Side-chain recognition between a nanobody and a Sporosarcina sensory transduction regulator

The target was a sensory transduction regulator from Sporosarcina, or possibly one domain of it: MINSEIFSKKLMEDDILMERTQDEDGVYFRVRQTLDYGNDVVVAVFFTNSESIVDINIFNIVQINNPAKKAELHSLLNEFNEKFRYIKFIDFDGHVAAQYSYNIEDHFNPQAVINYIGLFLNAAEKVYPALIELKKA

The starting binder was a nanobody (VHH): DVQLQASGGGSVQAGGSLRLSCVASQNLSSIFRVGWYRQVPGSQRERVALIWPGYIDYAGSVEGRFTISRDNAKNSIYLQMNNLKPEDSAVYYCRAANNGAYWGQGTQVTVSS

This is the structural model for those sequences.
Amino acid sequence: MINSEIFSKKLMEDDILMERTQDEDGVYFRVRQTLDYGNDVVVAVFFTNSESIVDINIFNIVQINNPAKKAELHSLLNEFNEKFRYIKFIDFDGHVAAQYSYNIEDHFNPQAVINYIGLFLNAAEKVYPALIELKKA
Amino acid sequence: DVQLQASGGGSVQAGGSLRLSCVASQNLSSIFRVGWYRQVPGSQRERVALIWPGYIDYAGSVEGRFTISRDNAKNSIYLQMNNLKPEDSAVYYCRAANNGAYWGQGTQVTVSS
């Protein structure tokens, strides 16, 4: 059983509903989550075509398009990345997202992915007020 | 549309215990972020506890005294509150969120000195 199918089976066993999509780059599992501040983020778990790499993403944390704020944003993201283990907060041309990627060894542990999602959603929520304050400034 | 019904509030002396319950009108997927929040009049609502598969978080003011738990078979979320203090007095709300958020109507907790 390939790793994306192992993950799909684990989601079913745990009654965790995520939208599964196959495209030319690999297999995605997505779900929208509403955080405490009323903001919506997208959880995306991606398995590469080789099934050897998994990416765990939190997309849509904030959009900050003003180029004058770029340096301050990057300094703030660096502060977050010092504070939180595993996850990296990244500016994708104004789209602030978070990512953790790793190589899957011989034994894929789908429970670990589920645990990381919970941890990363909480981290995304904790950084949101500072990001919104910067956006509005 | 999910309806949440919170209960178990009441009046207790400082040092006492209460157990709050929140029942959902339908089975909630495990992916729902579920928590307890409290509010005193004139203040912002604060998160007290959150539970998600593989992750539990508490406000620092309640850590070690409060325990959140979830029973998916009963569509229920619980908050066990031990060693209650007067500053824990508030209306307590349960919340469940996935794509959208749902709130219970709240239950009053009053802790006397």
């Amino acid at each position: 059983m390939i790793n994306s199918e192992i993950f799909s089976k684990k989601l079913m066993e745990d009654d965790i509903l995520m939208e599964r999509t196959q495209d030319e780059d690999g297999v995605y599992f997505r779900v929208r989550q509403t955080l405490d501040y009323g903001n919506d983020v997208v959880v995306a778990v991606f398995f590469t075509n080789s099934e050897s790499i998994v990416d765990i993403n939190i997309f849509n944390i904030v959009q900050i398009n003003n180029p004058a704020k770029k340096a301050e944003l990057h300094s703030l993201l660096n502060e977050f990345n010092e504070k939180f283990r595993y996850i990296k907060f990244i500016d994708f041309d104004g789209h602030v997202a978070a990512q953790y990627s790793y190589n899957i060894e011989d034994h894929f542990n789908p429970q670990a992915v589920i645990n990381y999602i919970g941890l990363f959603l909480n981290a995304a929520e904790k950084v949101y007020p500072a990001l919104i304050e910067l956006k509005k400034a | 549309d999910v309806q949440l019904q919170a209960s178990g509030g009441g009046s207790v002396q400082a040092g006492g215990s209460l157990r709050l319950s929140c029942v959902a009108s339908q089975n909630l997927s495990s992916i729902f972020r579920v928590g307890w929040y409290r509010q005193v009049p004139g203040s912002q609502r604060e998160r007290v506890a959150l539970i998600w598969p593989g992750y539990i978080d508490y406000a620092g003011s309640v850590e070690g005294r409060f325990t959140i738990s979830r029973d998916n078979a009963k569509n229920s979320i619980y908050l066990q509150m031990n060693n209650l203090k007067p500053e824990d007095s508030a209306v307590y709300y349960c919340r469940a969120a996935n794509n959208g958020a749902y709130w219970g109507q709240g239950t009053q907790v009053t802790v006397s000195s």

The site combined a target strand (Val31 to Leu35), loop residues (Asp15 to Leu17, and Asp36) and a helical face that included Ile114, Gly118, Leu119, Asn122 and Glu125. The binder's CDR1 lay by the Asp15 loop, CDR2 on the helix and CDR3 along the strand, while framework Tyr37 and Arg47 met the target's Asp36. Residues are numbered sequentially along each chain, without an antibody scheme.

All structures and binding effects were computed, and none was measured. Each candidate was made from the running best and compared with it.

1. Tyr55Arg, in CDR2, weakened predicted binding. The tyrosine had rested on the target's Gly118, Leu119 and Asn122 and hydrogen-bonded to Asn122. The candidate could not be placed reliably, but a flexible, charged chain was probably a poor substitute for a flat ring on this uncharged patch.

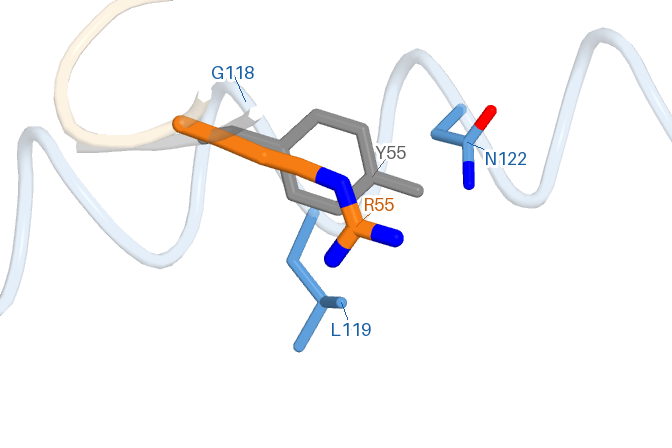
Tyr55Arg near the target's Gly118, Leu119 and Asn122, with the old side chain gray, the new one orange and target residues blue. Only one of the repeated predictions is pictured each time, with dashes for its possible hydrogen bonds; the discussion ignores those that don't recur across predictions.

2. With Arg33Lys, in CDR1, predicted affinity fell. The arginine had packed against the target's Leu35 and formed a salt bridge with Glu125. Lysine left the pose uncertain despite keeping the charge, which suggested that arginine's reach or its broad guanidinium group mattered.

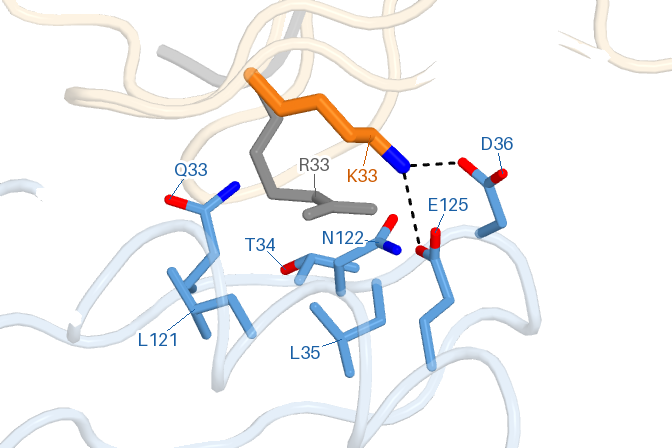
Arg33Lys with the target's Leu35, Asp36, Glu125 and neighbors.

3. Arg33Gln also made binding less likely, by the model. No dependable pose emerged. Glutamine can donate hydrogen bonds, but it is shorter and neutral and could not have preserved the salt bridge to the target's Glu125.

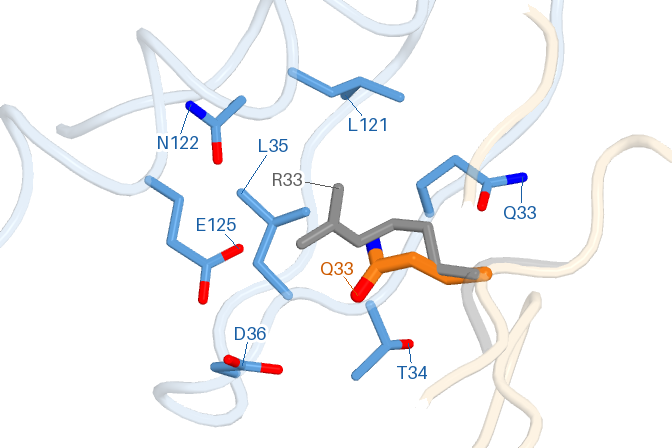
Arg33Gln amid target residues including Leu35, Asp36 and Glu125.

4. Computed binding went down with Ala97Tyr, in CDR3. The alanine had only grazed the target's Gln33 and Thr34, and the candidate's placement was unresolved. A large ring may have crowded the approach of CDR3 to the strand. The starting design remained the running best.

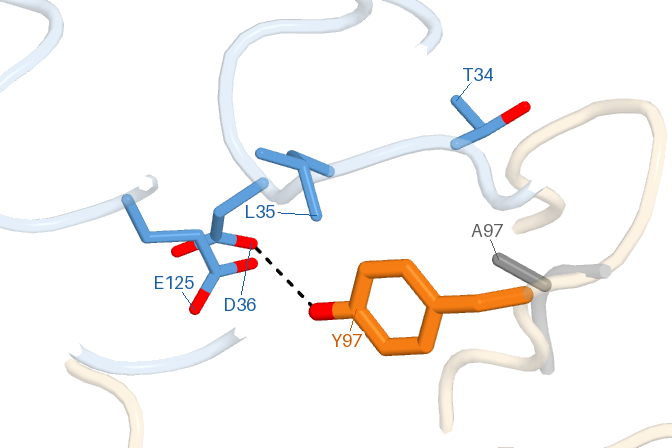
Ala97Tyr beside the target's Thr34, Leu35, Asp36 and Glu125.

5. Ile31Val and Phe32Tyr in CDR1, together with Asn99Ser in CDR3, strengthened predicted binding. The binder's Ile31 had packed on the target's Ile16 and Val31, whereas the shorter valine held no lasting contact. Position 32 became engaged: unlike the phenylalanine, tyrosine lay against the target's Ile16 and Leu17 and hydrogen-bonded to the Leu17 backbone. Ser99 touched the target's Arg32, as asparagine had.

Elsewhere, the binder's Arg33 gained a salt bridge to Asp36, Ser29 lost its contacts with Asp15 and Leu17, and Ser30 lost its bond to the Asp14 backbone. No single replacement could be credited, and all three entered the running best.

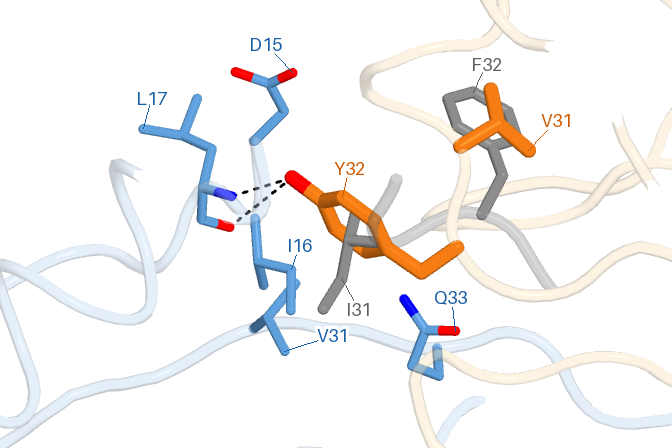
Ile31Val and Phe32Tyr near the target's Ile16, Leu17 and Val31, with the earlier binder overlaid on the candidate's pose.

6. The reversion Ser99Asn left predicted affinity about the same. Either side chain packed against the target's Arg32. The binder's Ser29 and Ser30 made hydrogen bonds to the backbone at Asp14 and Asp15, while Tyr32 lost its Ile16 packing and Leu17 bond, and Trp52 lost a bond to the Ile114 backbone. The neutral result suggested that the preceding gain had come mainly from the CDR1 pair. Ser99 was retained.

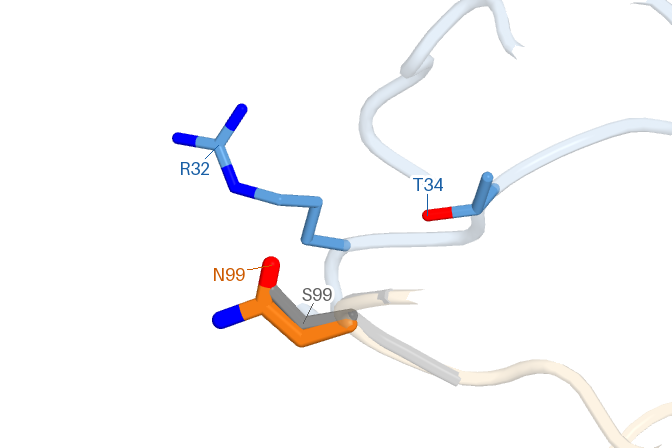
Ser99Asn next to the target's Arg32 and Thr34.

7. Predicted affinity rose sharply with Val31Thr. Where valine had found no steady partner, threonine hydrogen-bonded to the backbone of the target's Leu17, and its own backbone bonded to the target's Gln33. The two side chains are almost the same size, so the hydroxyl that replaced a methyl group was the likely cause.

The loop's other contacts shifted too. The binder's Ser29 settled against Asp15 and Leu17, and Ser30 bonded to the Asp14 backbone. Tyr32 gave up its Ile16 packing and Leu17 bond, and Arg33 its bridge to Asp36. This candidate became the running best.

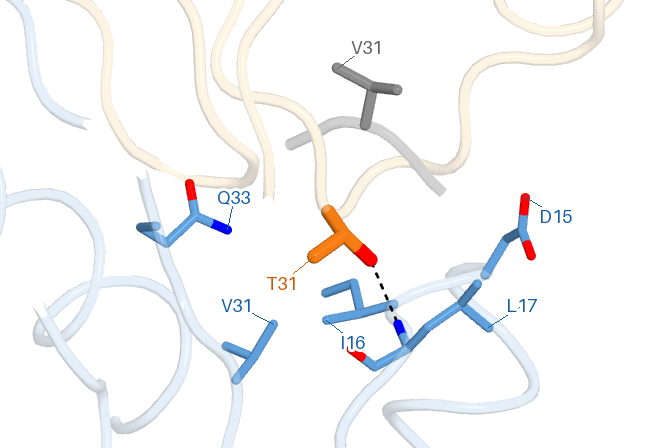
Val31Thr near the target's Asp15, Leu17 and Gln33, with the earlier binder overlaid on the candidate's pose.

8. Arg95Pro, in CDR3, was predicted to be very harmful. The arginine had hydrogen-bonded to the target backbone at Thr34 and Leu35 and formed a salt bridge with Asp36. Proline could supply none of these interactions and may also have distorted the base of the loop. The model found no convincing pose.

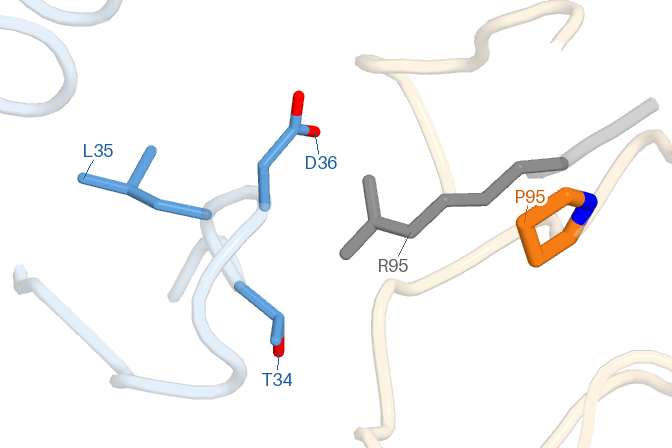
Arg95Pro facing the target's Thr34, Leu35 and Asp36.

9. Pro53Lys, in CDR2, made predicted binding much weaker. The proline had packed against the target's Ile16, and the lysine candidate had no well-defined placement. A compact, nonpolar ring presumably suited that neighbor better than a long, charged chain, and it may have helped to shape CDR2.

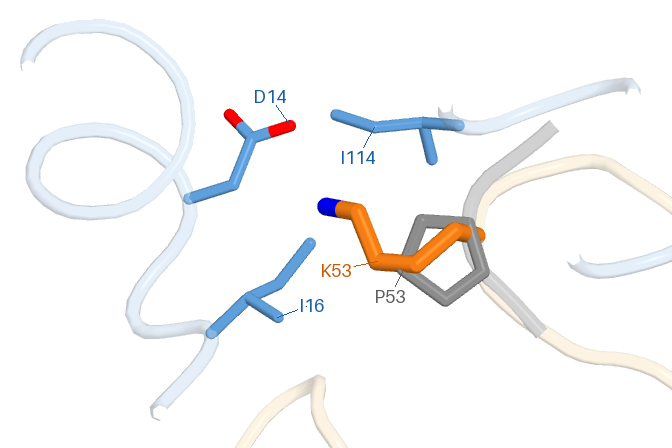
Pro53Lys among the target's Asp14, Ile16 and Ile114.

10. Gly100His, in CDR3, was predicted to be harmless, though it brought no clear gain. The glycine backbone had hydrogen-bonded to the target's Thr34. Histidine only brushed that residue, but the backbone of the binder's Ser99 took up a bond to it, perhaps in compensation. Glycine stayed in the running best.

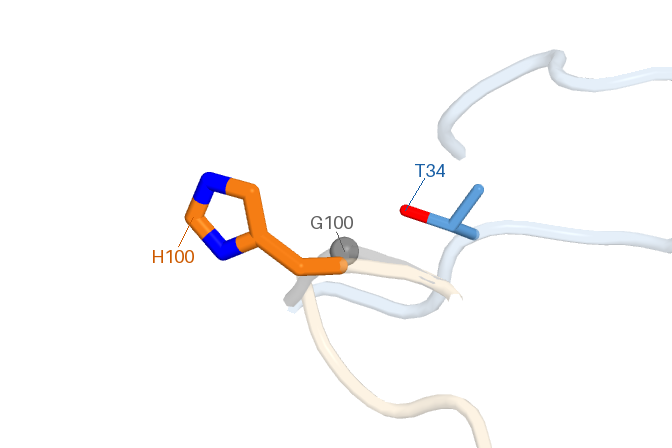
Gly100His beside the target's Thr34.

11. Combining Thr31Ala, Gly54Ala and Asn98Lys, one in each CDR, sent computed binding far down. No trustworthy pose remained. Alanine at 31 lacked the hydroxyl that had bonded to the target's Leu17. Gly54 had made only glancing contact with Gln111 and Asn115, and Asn98 had bonded through its backbone to Thr34. The loss could not be assigned to any one replacement.

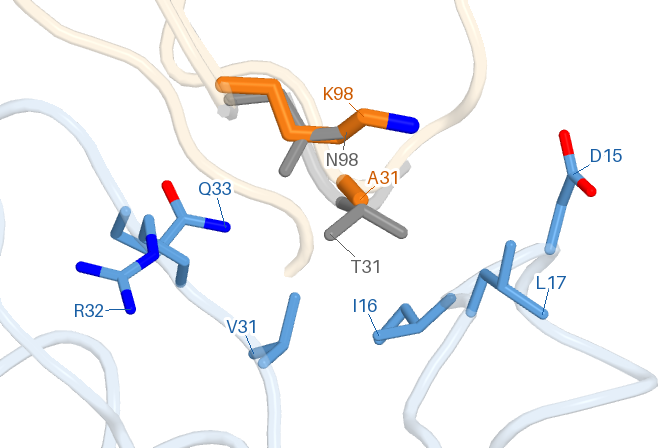
Thr31Ala and Asn98Lys near the target's Leu17, Arg32 and Gln33.

12. With Thr31Ile the binder was less likely to bind, by the model. Threonine's bonds to the target's Leu17 and Gln33 disappeared, and isoleucine formed no stable contact. The pattern seen with valine returned: the binder's Tyr32 engaged Ile16 and Leu17, and Arg33 bridged to Asp36, while Ser29 lost its packing and Ser30 its Asp14 bond. This supported the inference that a hydroxyl served position 31 better than nonpolar bulk.

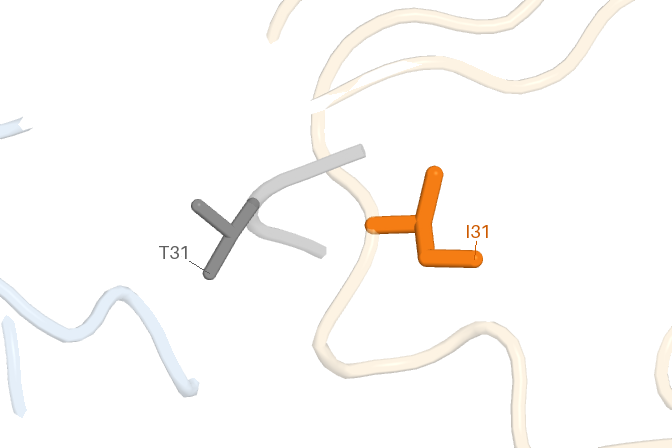
Thr31Ile with the earlier binder overlaid on the candidate's pose and no target residue near enough to draw.

13. Arg33Asn lowered predicted affinity steeply. In the running best, the arginine packed on the target's Gln33 and Leu121 and still paired with Glu125. As with lysine and glutamine, the pose became uncertain. All three results were consistent with a need for arginine's length and charged, planar tip.

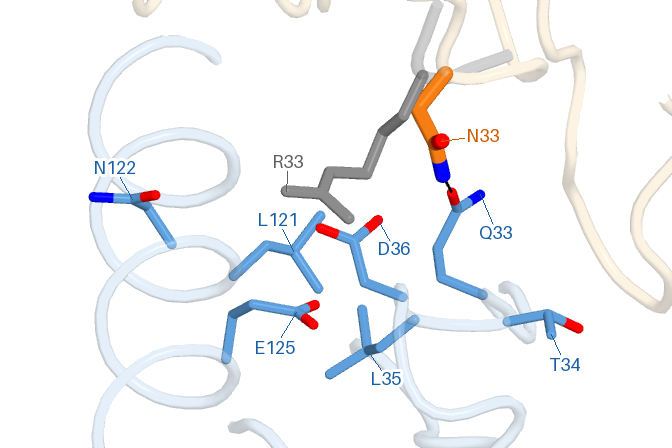
Arg33Asn with the target's Gln33, Leu121, Glu125 and neighbors.

14. Predicted binding was far weaker with Gly54Arg, in CDR2. Glycine had scarcely reached the target's Gln111 and Asn115. Arginine packed on both and on Ile114, hydrogen-bonded to Gln111 and formed a salt bridge with Asp14, but it also came close to the positively charged Lys10. The binder's Arg33 lost its Leu121 contact, and Trp52 traded its bond to the Ile114 backbone for packing on that residue.

Charge repulsion or the loss of glycine's backbone freedom may have outweighed the additions, although the contacts alone did not explain so large a fall.

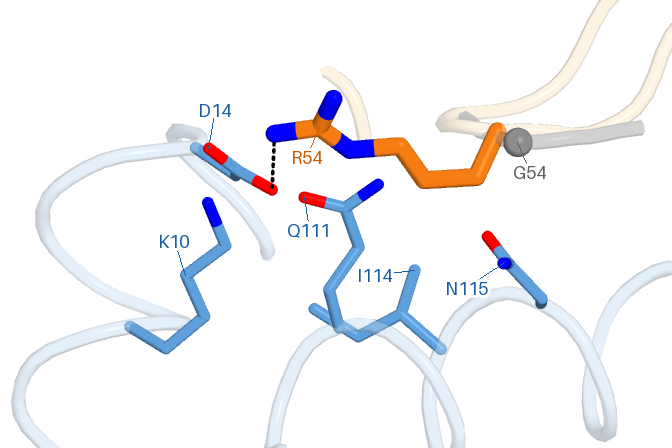
Gly54Arg among the target's Lys10, Asp14, Gln111, Ile114 and Asn115.

15. Computed binding went up with Tyr55Phe. Phenylalanine kept the ring's contacts with the target's Gly118, Leu119 and Asn122 but gave up the hydrogen bond to Asn122. Nearby, the binder's Trp52 packed on Ile114 instead of bonding to its backbone. Taken with Tyr55Arg, this implied that the patch favored an aromatic surface, and that the hydroxyl's bond may not have repaid the cost of shedding water. The replacement joined the running best.

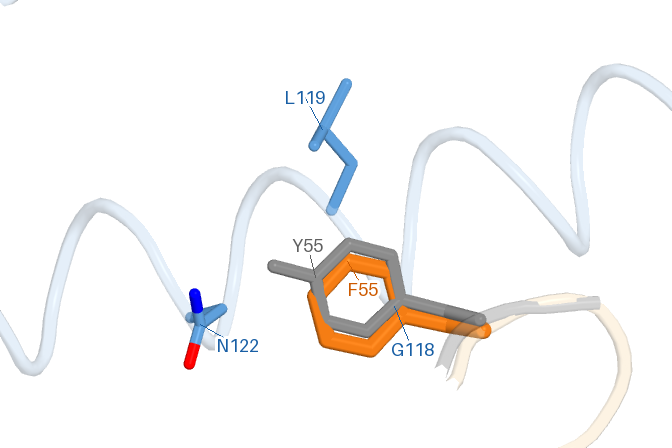
Tyr55Phe against the target's Gly118, Leu119 and Asn122.

16. Ser29Phe, in CDR1, left the design much less likely to bind, by the model. Serine had fitted against the target's Asp15 and Leu17. The candidate's pose was unreliable, but a bulky ring might have obstructed the close approach of the two loops.

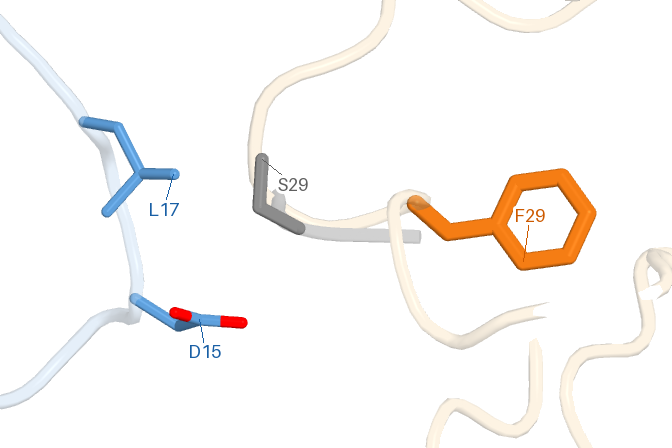
Ser29Phe near the target's Asp15 and Leu17, with the candidate overlaid on the earlier design's pose.

Candidate 15 was the best overall. It differed from the start by Ile31Thr, Phe32Tyr, Tyr55Phe and Asn99Ser, and had a confidently modelled interface and far stronger predicted binding.

Its sequence was: DVQLQASGGGSVQAGGSLRLSCVASQNLSSTYRVGWYRQVPGSQRERVALIWPGFIDYAGSVEGRFTISRDNAKNSIYLQMNNLKPEDSAVYYCRAANSGAYWGQGTQVTVSS

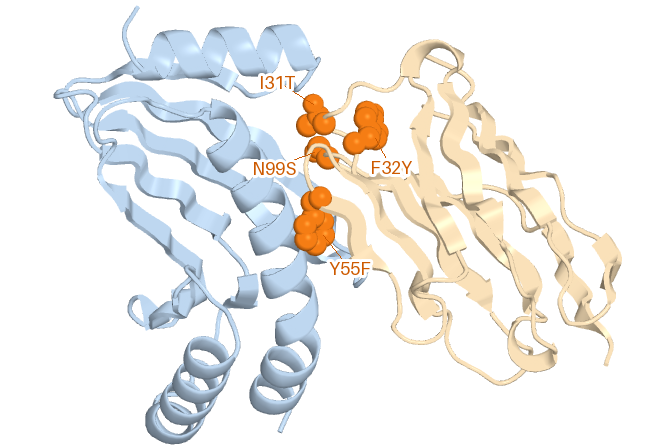
The whole final complex, with the target pale blue, the binder pale orange and the side chains that differ from the start as orange spheres.

The predictions favored a binder that met each part of the site with matching chemistry. At the target's Asp14 to Leu17 segment, this meant small, polar CDR1 residues: Ser29 for a close fit, and Ser30 and especially Thr31 for hydrogen bonds to the target backbone. The acidic Asp36 and Glu125 were matched by the binder's Arg33, Arg47 and Arg95, with Tyr37 also bonding to Asp36. The helix was covered by the rings of the binder's Trp52 and Phe55, while Pro53 rested on the target's Ile16. Along the strand, the binder's Asn98 and Gly100 made backbone hydrogen bonds to Thr34, and positions 99 and 100 tolerated the alternatives tried.

The predictions disfavored large rings at binder positions 29 and 97, long cationic side chains at 53, 54 and 55, valine or isoleucine in place of Thr31, proline at 95, and every tested substitute for Arg33, even one that kept its charge.